# Side chain changes in a minibinder against a Paraburkholderia amidohydrolase-related protein

The target was an amidohydrolase-related domain-containing protein from Paraburkholderia sartisoli, possibly just one domain of it. The site combined a leucine-rich helical surface, the exposed edge of a strand and nearby loops.

Target sequence: MQGFEHKLTIDDPLLFPLYRKCVELDVPVNIHCGTNFSTHTSMTFGHPAALDRVMMALPDLRVCASPPGWPWVHELLAVAWRHPNVWIGTLAVRPGLLATAHSGYEPLLQYGRTVLKKRMIFGSAFPMMPVEKALSEFDSLDLPDTVREDWRGNNALALLRL

Starting binder, 65 residues: MTKREKNIKQAKEIIKVAEEIAKKLGLDFEKEFEIYKKETGLNKLPFVTDEFEILFFINVDKDEL

Predicted complex (target, then binder):
């Protein structure tokens, strides 16, 4: 069976019963956001605009968008800014890229240290990088101490209501 | 009800909906879960296609259901 026969955008109508159940049960979810690397499918199935439409319909759904939406990083940031129940996880991204000019990830640091400081969740770069190296790069980011602790754990606790 | 019992009940409700969706898509939910488990080493509750995944934040393994 070829992969494109099962192509679901984030806002596919078939997924809404699942999202509604998660709202009913107050269960947060992680949703993959951003391009895929299967050249037999459209990269747009993970476009943040689809997450925006889910959140417009189901504002009580708590979502972590992770990986963090590349190549539509600004678009995902806009979704998280307009929807308070959207967090962004940096899973699978080398933390140093957030501080690297022209990486396409630098807006995560710019907005994530300021207006979105309560919605960023540090995720490991496994398998791209060992966890210890990822933590070292994360600790080198230009973040205020309170924001660093937010990304490191406090924001995840808020998502999970722990 | 204990936290474990609540988690199991919630997971069963979510899985019921996920399996109904998978059936409509012609997907074998159990097969997709086994592929996810082999690829990630995680025994968690995903809903996964080739291009898209949702992970449910419930502290229960599928084998507990």
């Amino acid at each position: 069976m070829q992969g494109f026969e099962h192509k679901l955008t984030i806002d596919d109508p078939l997924l809404f019963p699942l999202y509604r159940k998660c709202v009913e049960l107050d269960v947060p979810v992680n949703i993959h956001c951003g391009t895929n690397f299967s050249t037999h499918t459209s990269m747009t199935f993970g476009h943040p605009a689809a997450l925006d439409r889910v959140m417009m319909a189901l504002p009580d759904l708590r979502v972590c968008a992770s990986p963090p939406g590349w190549p539509w990083v600004h678009e995902l940031l806009a979704v998280a800014w307009r929807h308070p129940n959207v967090w962004i996880g940096t899973l699978a991204v080398r933390p140093g890229l957030l501080a690297t000019a022209h990486s396409g990830y630098e807006p995560l640091l710019q907005y994530g240290r300021t207006v979105l400081k309560k919605r960023m969740i540090f995720g490991s770069a496994f398998p791209m990088m060992p966890v210890e190296k990822a933590l070292s790069e994360f600790d080198s980011l230009d973040l205020p101490d309170t924001v660093r602790e937010d990304w490191r754990g406090n924001n995840a606790l808020a998502l999970l209501r722990l | 009800m204990t936290k474990r019992e609540k988690n199991i009940k919630q997971a069963k409700e979510i899985i019921k909906v996920a399996e109904e969706i998978a059936k409509k898509l012609g997907l074998d939910f159990e097969k997709e879960f086994e592929i996810y488990k082999k690829e990630t080493g995680l025994n968690k509750l995903p809903f996964v296609t080739d291009e898209f995944e949702i992970l449910f934040f419930i502290n229960v393994d599928k084998d507990e259901l």

The binder's first helix lay against target L18, K21 and L25, while its second strand made backbone hydrogen bonds along target P28 to H32. Each candidate was one change to the template, meaning the best design so far. All structures and binding changes here were model predictions, not observations.

## 1. I14Y

Binder I14, in the first helix, packed against target L25 and V27. With tyrosine there, the candidate ranked far worse than the starting design.

The model could no longer place the binder with confidence. A long aromatic ring probably did not fit the space that a compact isoleucine had filled.

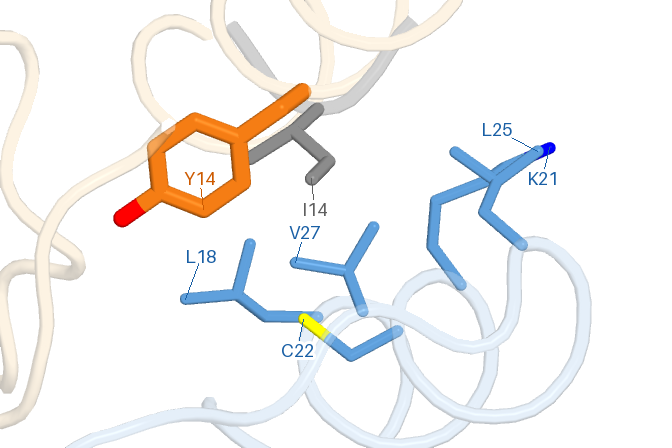
I14Y near target L18, K21, C22, L25 and V27, with the old side chain gray, the new one orange and target residues blue. Throughout, dashed lines are the polar contacts of just the one model drawn; the description keeps to bonds found in a majority of the models.

## 2. I21L

Further along that helix, binder I21 rested on target L15 and L18. Swapping it for leucine was predicted to be harmless but no improvement, so the template stayed.

The leucine touched target L14 and L15 instead. Binder T49 and E51 gained contacts with target L8, while binder I58 lost target V27. A hydrophobic side chain of equal size seemed merely to trade contacts.

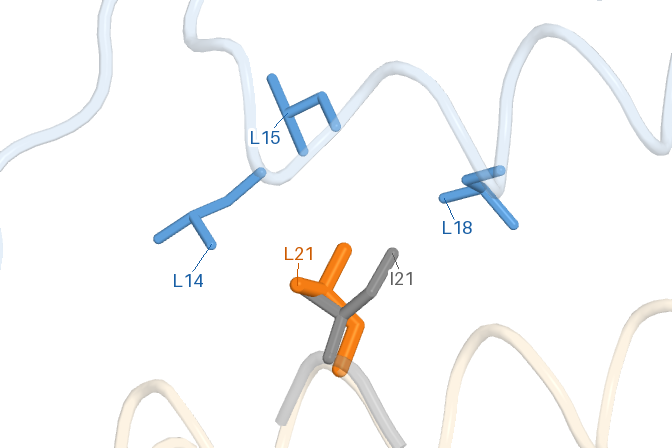
I21L beside target L14, L15 and L18.

## 3. F57Q

Binder F57, just past the second strand, hydrogen bonded through its backbone to target P28 and packed against P28, V29, N30, L159 and L160. The glutamine version was a much poorer predicted binder.

The pose shifted, Q57 found no lasting contact, and the backbone bond from binder E53 to target H32 disappeared too. A polar amide was probably a poor cover for this largely hydrophobic patch.

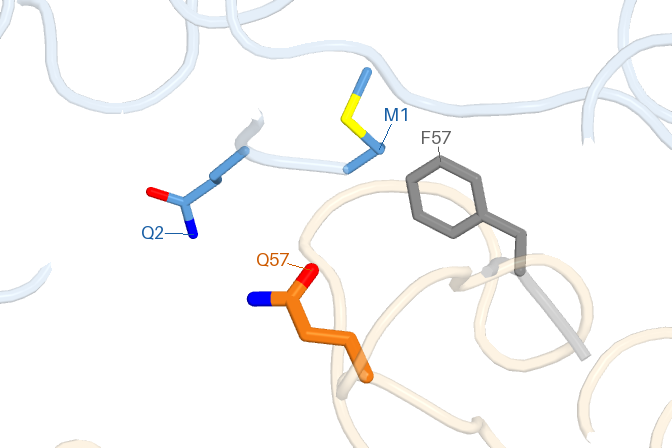
F57Q, shown with target M1 and Q2.

## 4. G26Y

Binder G26 sat in the loop after the first helix and had no consistent contact with the target. Tyrosine here was predicted to be very harmful.

No reliable pose emerged, and target contacts did not explain why. Glycines at helix ends often adopt backbone angles that other residues tolerate poorly, so the binder's own fold may have suffered.

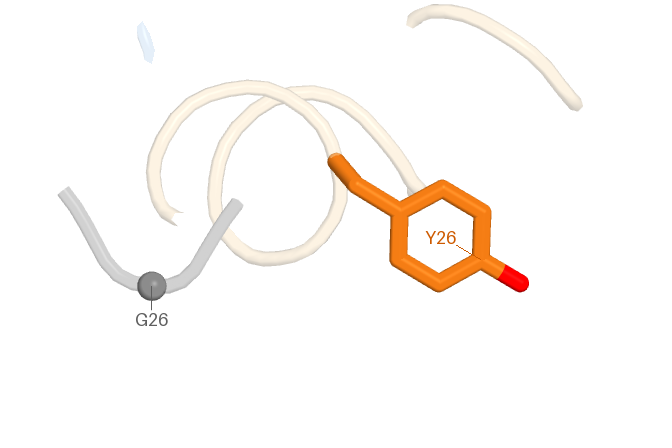
G26Y, with no target residue near enough to be drawn.

## 5. E53I

In the second strand, binder E53 made a backbone hydrogen bond with target H32. The isoleucine candidate ranked far below the template.

Its placement on the target was uncertain. Isoleucine usually suits strands and can make the same backbone bond, so the cause was unclear. Branching may have crowded this spot, or the lost charge may have mattered.

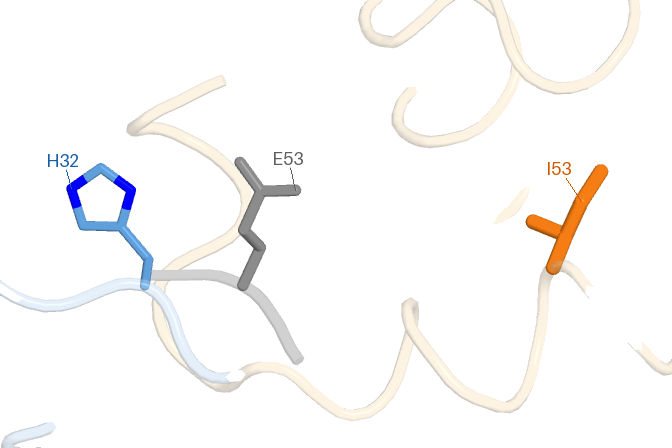
E53I next to target H32.

## 6. A18R

Binder A18, in the first helix, only grazed target L18. Arginine made it a poorer predicted binder.

R18 still did no more than graze that leucine. Binder F52 lost target I10, though small contacts appeared elsewhere. A long, charged side chain with no salt bridge to the target may have sat awkwardly beside this greasy surface.

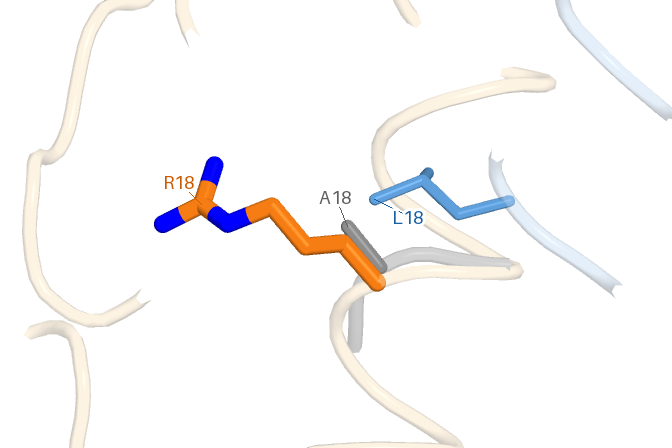
A18R alongside target L18.

## 7. F57L

The ring of binder F57 covered target P28, V29, N30, L159 and L160. With leucine in its place, the candidate ranked better and became the template.

L57 kept the backbone bond to target P28 and all the packing except that with L159. Binder L25 also reached target H6. The patch seemed to prefer a smaller hydrophobic side chain, even though it touched less of the target.

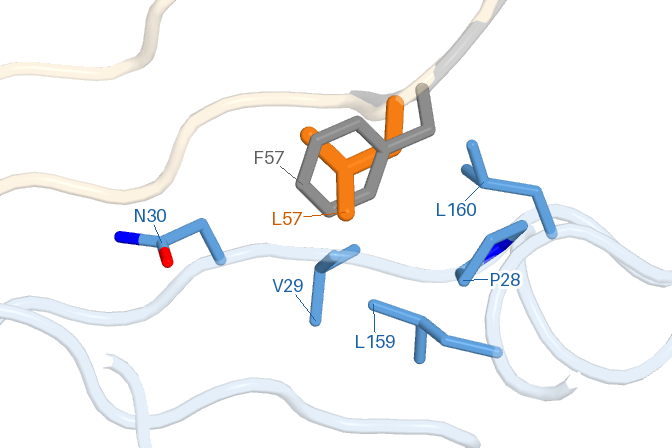
F57L among target P28, V29, N30, L159 and L160.

## 8. L57I

Binder L57 now held the backbone bond to target P28 and packed on P28, V29, N30 and L160. Its isomer, isoleucine, was predicted to be very harmful.

The binder moved, I57 had no stable contact, and binder F47 came away from target L15 and L18. Isoleucine branches closer to the backbone than leucine or phenylalanine, which may have obstructed the close approach to the target strand. Hydrophobicity alone was apparently not enough.

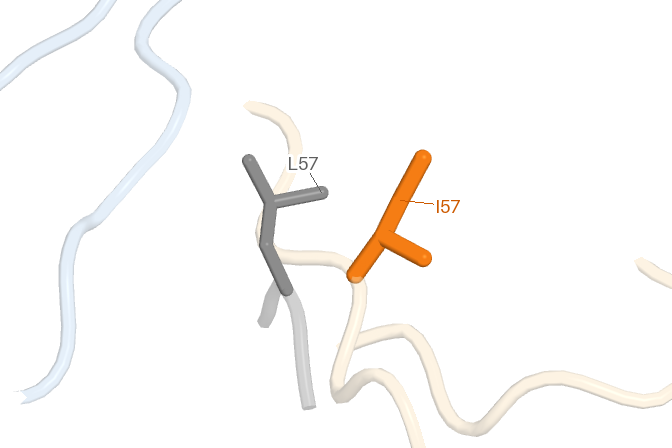
L57I, with no target residue within drawing range.

## 9. L55A

Binder L55, in the second strand, met the target only through a backbone hydrogen bond to N30. Trimming it to alanine gave a candidate that ranked worse.

The bond survived, so the contacts offered no explanation. Alanine favors strands less than larger hydrophobic residues do, and it may have left this one less well supported.

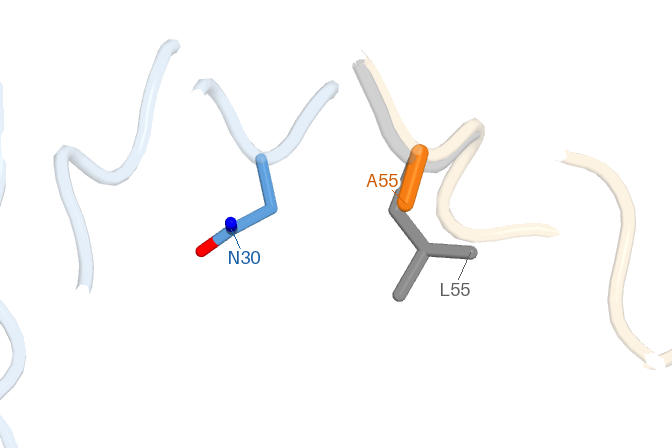
L55A opposite target N30.

## 10. E51M

In the template, binder loop residue E51 packed against target K7 and F45 and hydrogen bonded to T41. Methionine ranked about the same and was not kept.

M51 only brushed target H6. Binder F47 lost target L15 and L18, while binder D50, E53 and I54 picked up target F4, H32 and L15, respectively. The glutamate's contacts seemed dispensable, perhaps because these gains offset the losses.

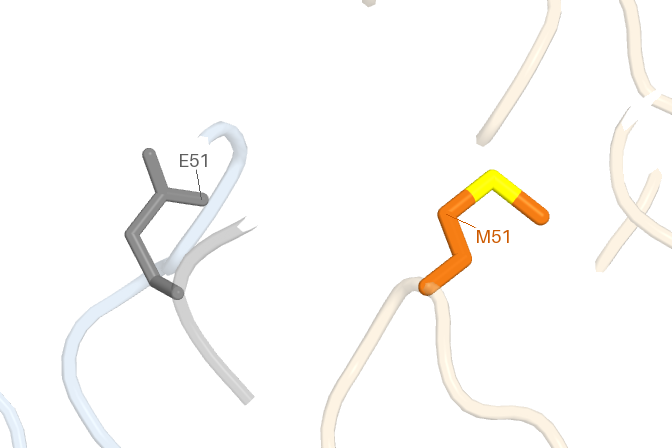
E51M, with no target residue close enough to appear.

## 11. I54Y

From the second strand, binder I54 packed against target Y19, V29 and I31. Tyrosine produced a far poorer predicted binder.

Y54 touched target L15, Y19 and I31 and even hydrogen bonded to Y19, but it lost V29 and the pose shifted. Binder E51 also left target K7 and F45. The ring was probably too large for this recess, and a new hydrogen bond did not make up for that.

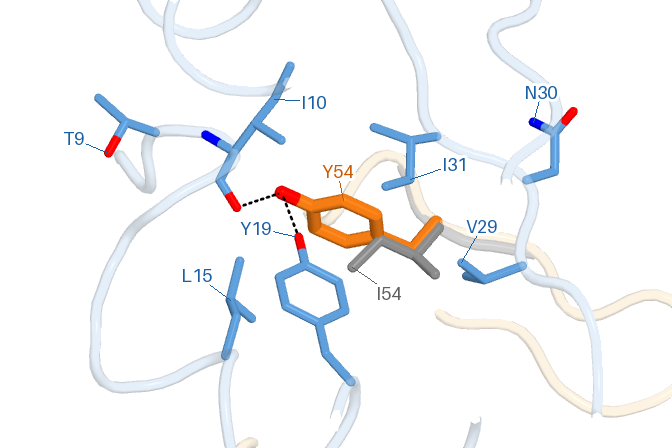
I54Y surrounded by target residues including L15, Y19, V29 and I31.

## 12. I58T

Binder I58, in the loop after the second strand, leaned on target V27. Threonine was predicted to be harmless, without any gain, and the template was unchanged.

T58 made only a faint contact with target V27, and binder F47 lost target L18. Packing at this edge of the interface appeared to contribute little.

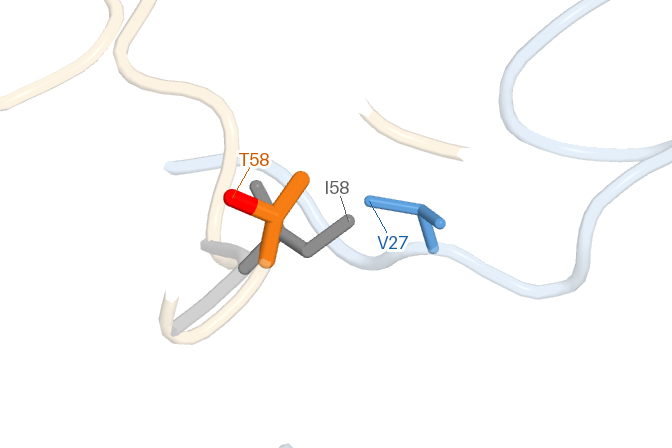
I58T beside target V27.

## 13. D50N

Binder D50 lay in a loop, lightly touching target E5, N36 and S38. The asparagine candidate ranked level with the template and was not adopted.

N50 made similarly weak contacts with target F4, E5 and H6. Removing a negative charge near a target glutamate can help, but these residues were probably too loosely associated for it to count.

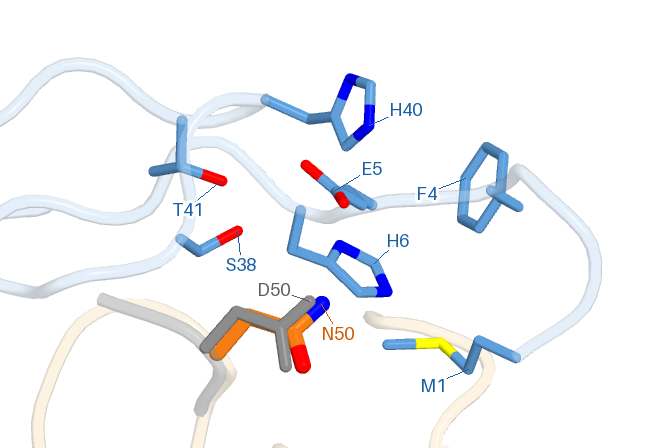
D50N near target residues including F4, E5, H6 and S38.

## 14. I21T

Binder I21 still packed on target L15 and L18 from the first helix. Threonine was predicted to be helpful, and this candidate became the template, with L57 carried along.

T21 only skimmed target L14, L15 and L18, while binder E51 gained target L8. The contacts did not clearly explain the benefit. Since leucine had been neutral here, a smaller side chain may have let the rest of the binder settle more comfortably.

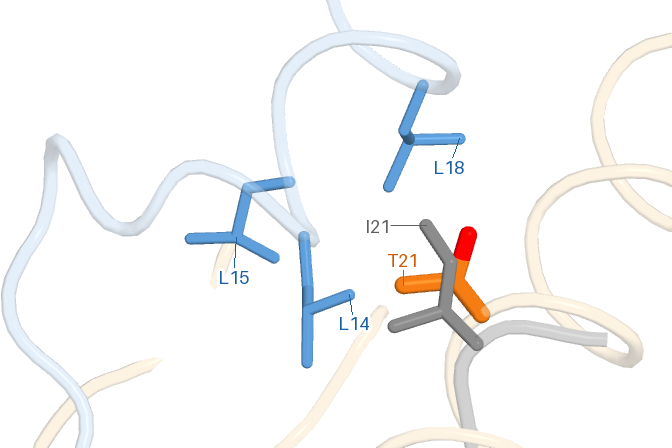
I21T facing target L14, L15 and L18.

## 15. L55I

Binder L55 still contributed just its backbone bond to target N30. With isoleucine, the candidate was neither a better nor a poorer predicted binder, so leucine stayed.

The bond remained. Together with the alanine result, this suggested that the position benefited from hydrophobic bulk or strand support, with little preference between these two shapes.

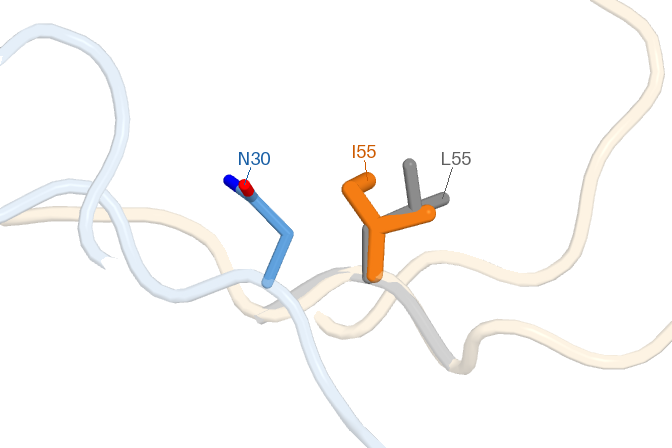
L55I across from target N30.

## 16. L57F

This change restored the original phenylalanine, now alongside T21, where binder L57 had been packing on target P28, V29, N30 and L160. It ranked worse.

F57 touched the same residues and kept the backbone bond to target P28. Binder L55 gained packing on target N30, while binder I58 lost target V27. Leucine had now outranked phenylalanine in both backgrounds, probably through a better fit.

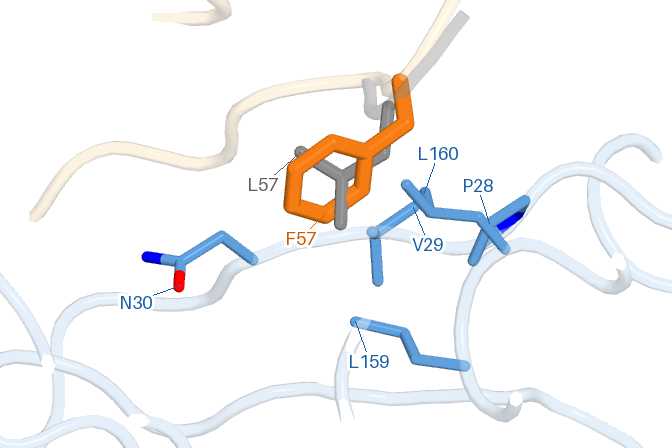
L57F against target P28, V29, N30, L159 and L160.

## 17. F52I

Binder F52, just before the second strand, spread across target L8, T9, I10, L15 and H32. Isoleucine was predicted to be harmless, though no better, and phenylalanine was retained.

I52 kept only target L8 and L15. Hydrophobic contact with those leucines may have been sufficient, with the ring's wider reach adding little.

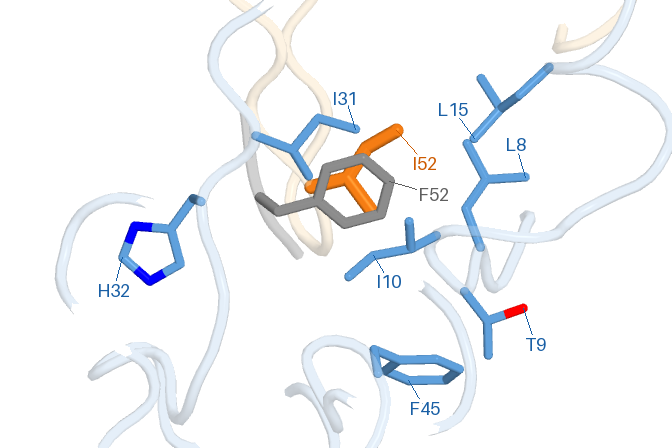
F52I with target residues including L8, T9, I10, L15 and H32.

## 18. I54Y

Tyrosine was tried again at position 54, this time in the T21 template, where binder I54 packed on target Y19 and V29. The candidate ranked far worse.

This time the model found no dependable pose. The result agreed with the earlier one and suggested that the recess still had too little room for the ring.

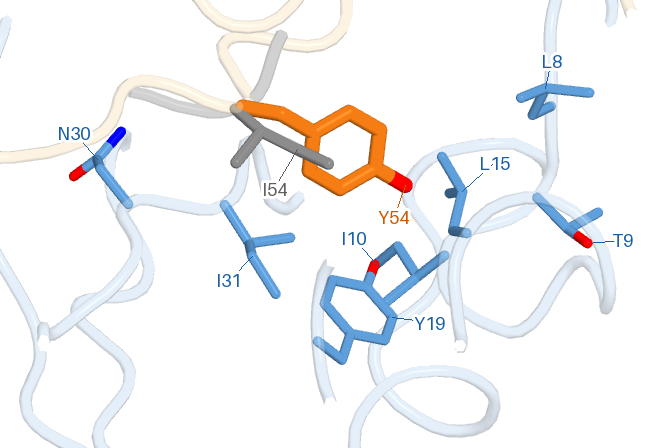
I54Y near target residues including I10, L15, Y19 and I31.

## 19. L57Q

Binder L57 lay against target P28, V29, N30 and L160, with its backbone bonded to P28. Glutamine was predicted to be very harmful.

Q57 kept that bond and touched target P28 and L160, but lost V29 and N30. As with F57Q, a polar side chain seemed unable to replace the hydrophobic packing, even with the backbone bond intact.

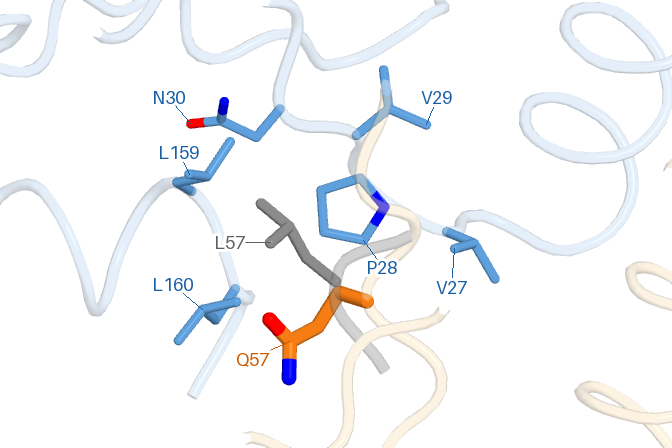
L57Q beside target V27, P28, V29, N30, L159 and L160.

## What the predictions favored

The best design was candidate 14, carrying I21T+F57L. It ranked far better than the start, and its interface was predicted with confidence.

Final sequence: MTKREKNIKQAKEIIKVAEETAKKLGLDFEKEFEIYKKETGLNKLPFVTDEFEILFLINVDKDEL

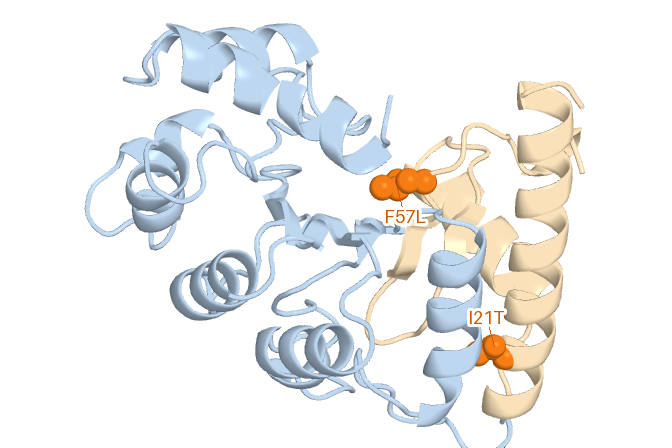
The whole final complex, with the target pale blue, the binder pale orange and the side chains changed by I21T+F57L as orange spheres.

The predictions favored a binder that paired with the target's strand edge, through backbone bonds from binder positions 53, 55 and 57 to target H32, N30 and P28. Leucine did best at 57, ahead of phenylalanine and far ahead of isoleucine or glutamine. Position 55 accepted leucine or isoleucine, and glutamate was strongly preferred to isoleucine at 53.

Compact hydrophobic side chains suited binder position 54, against target Y19 and V29, and position 14, against target L25 and V27. Small residues were favored near target L18, with alanine at binder 18 and threonine at 21. Binder F56, packed on target L18, C22 and V29, and the salt bridge from binder E13 to target K21 were also part of the interface but were never varied. Binder loop positions 50, 51, 52 and 58 tolerated the changes tried.

The changes to avoid, by these predictions, were tyrosine at binder 14, 54 or the loop glycine at 26, arginine at 18, isoleucine at 53, alanine at 55, and a polar or beta-branched side chain at 57.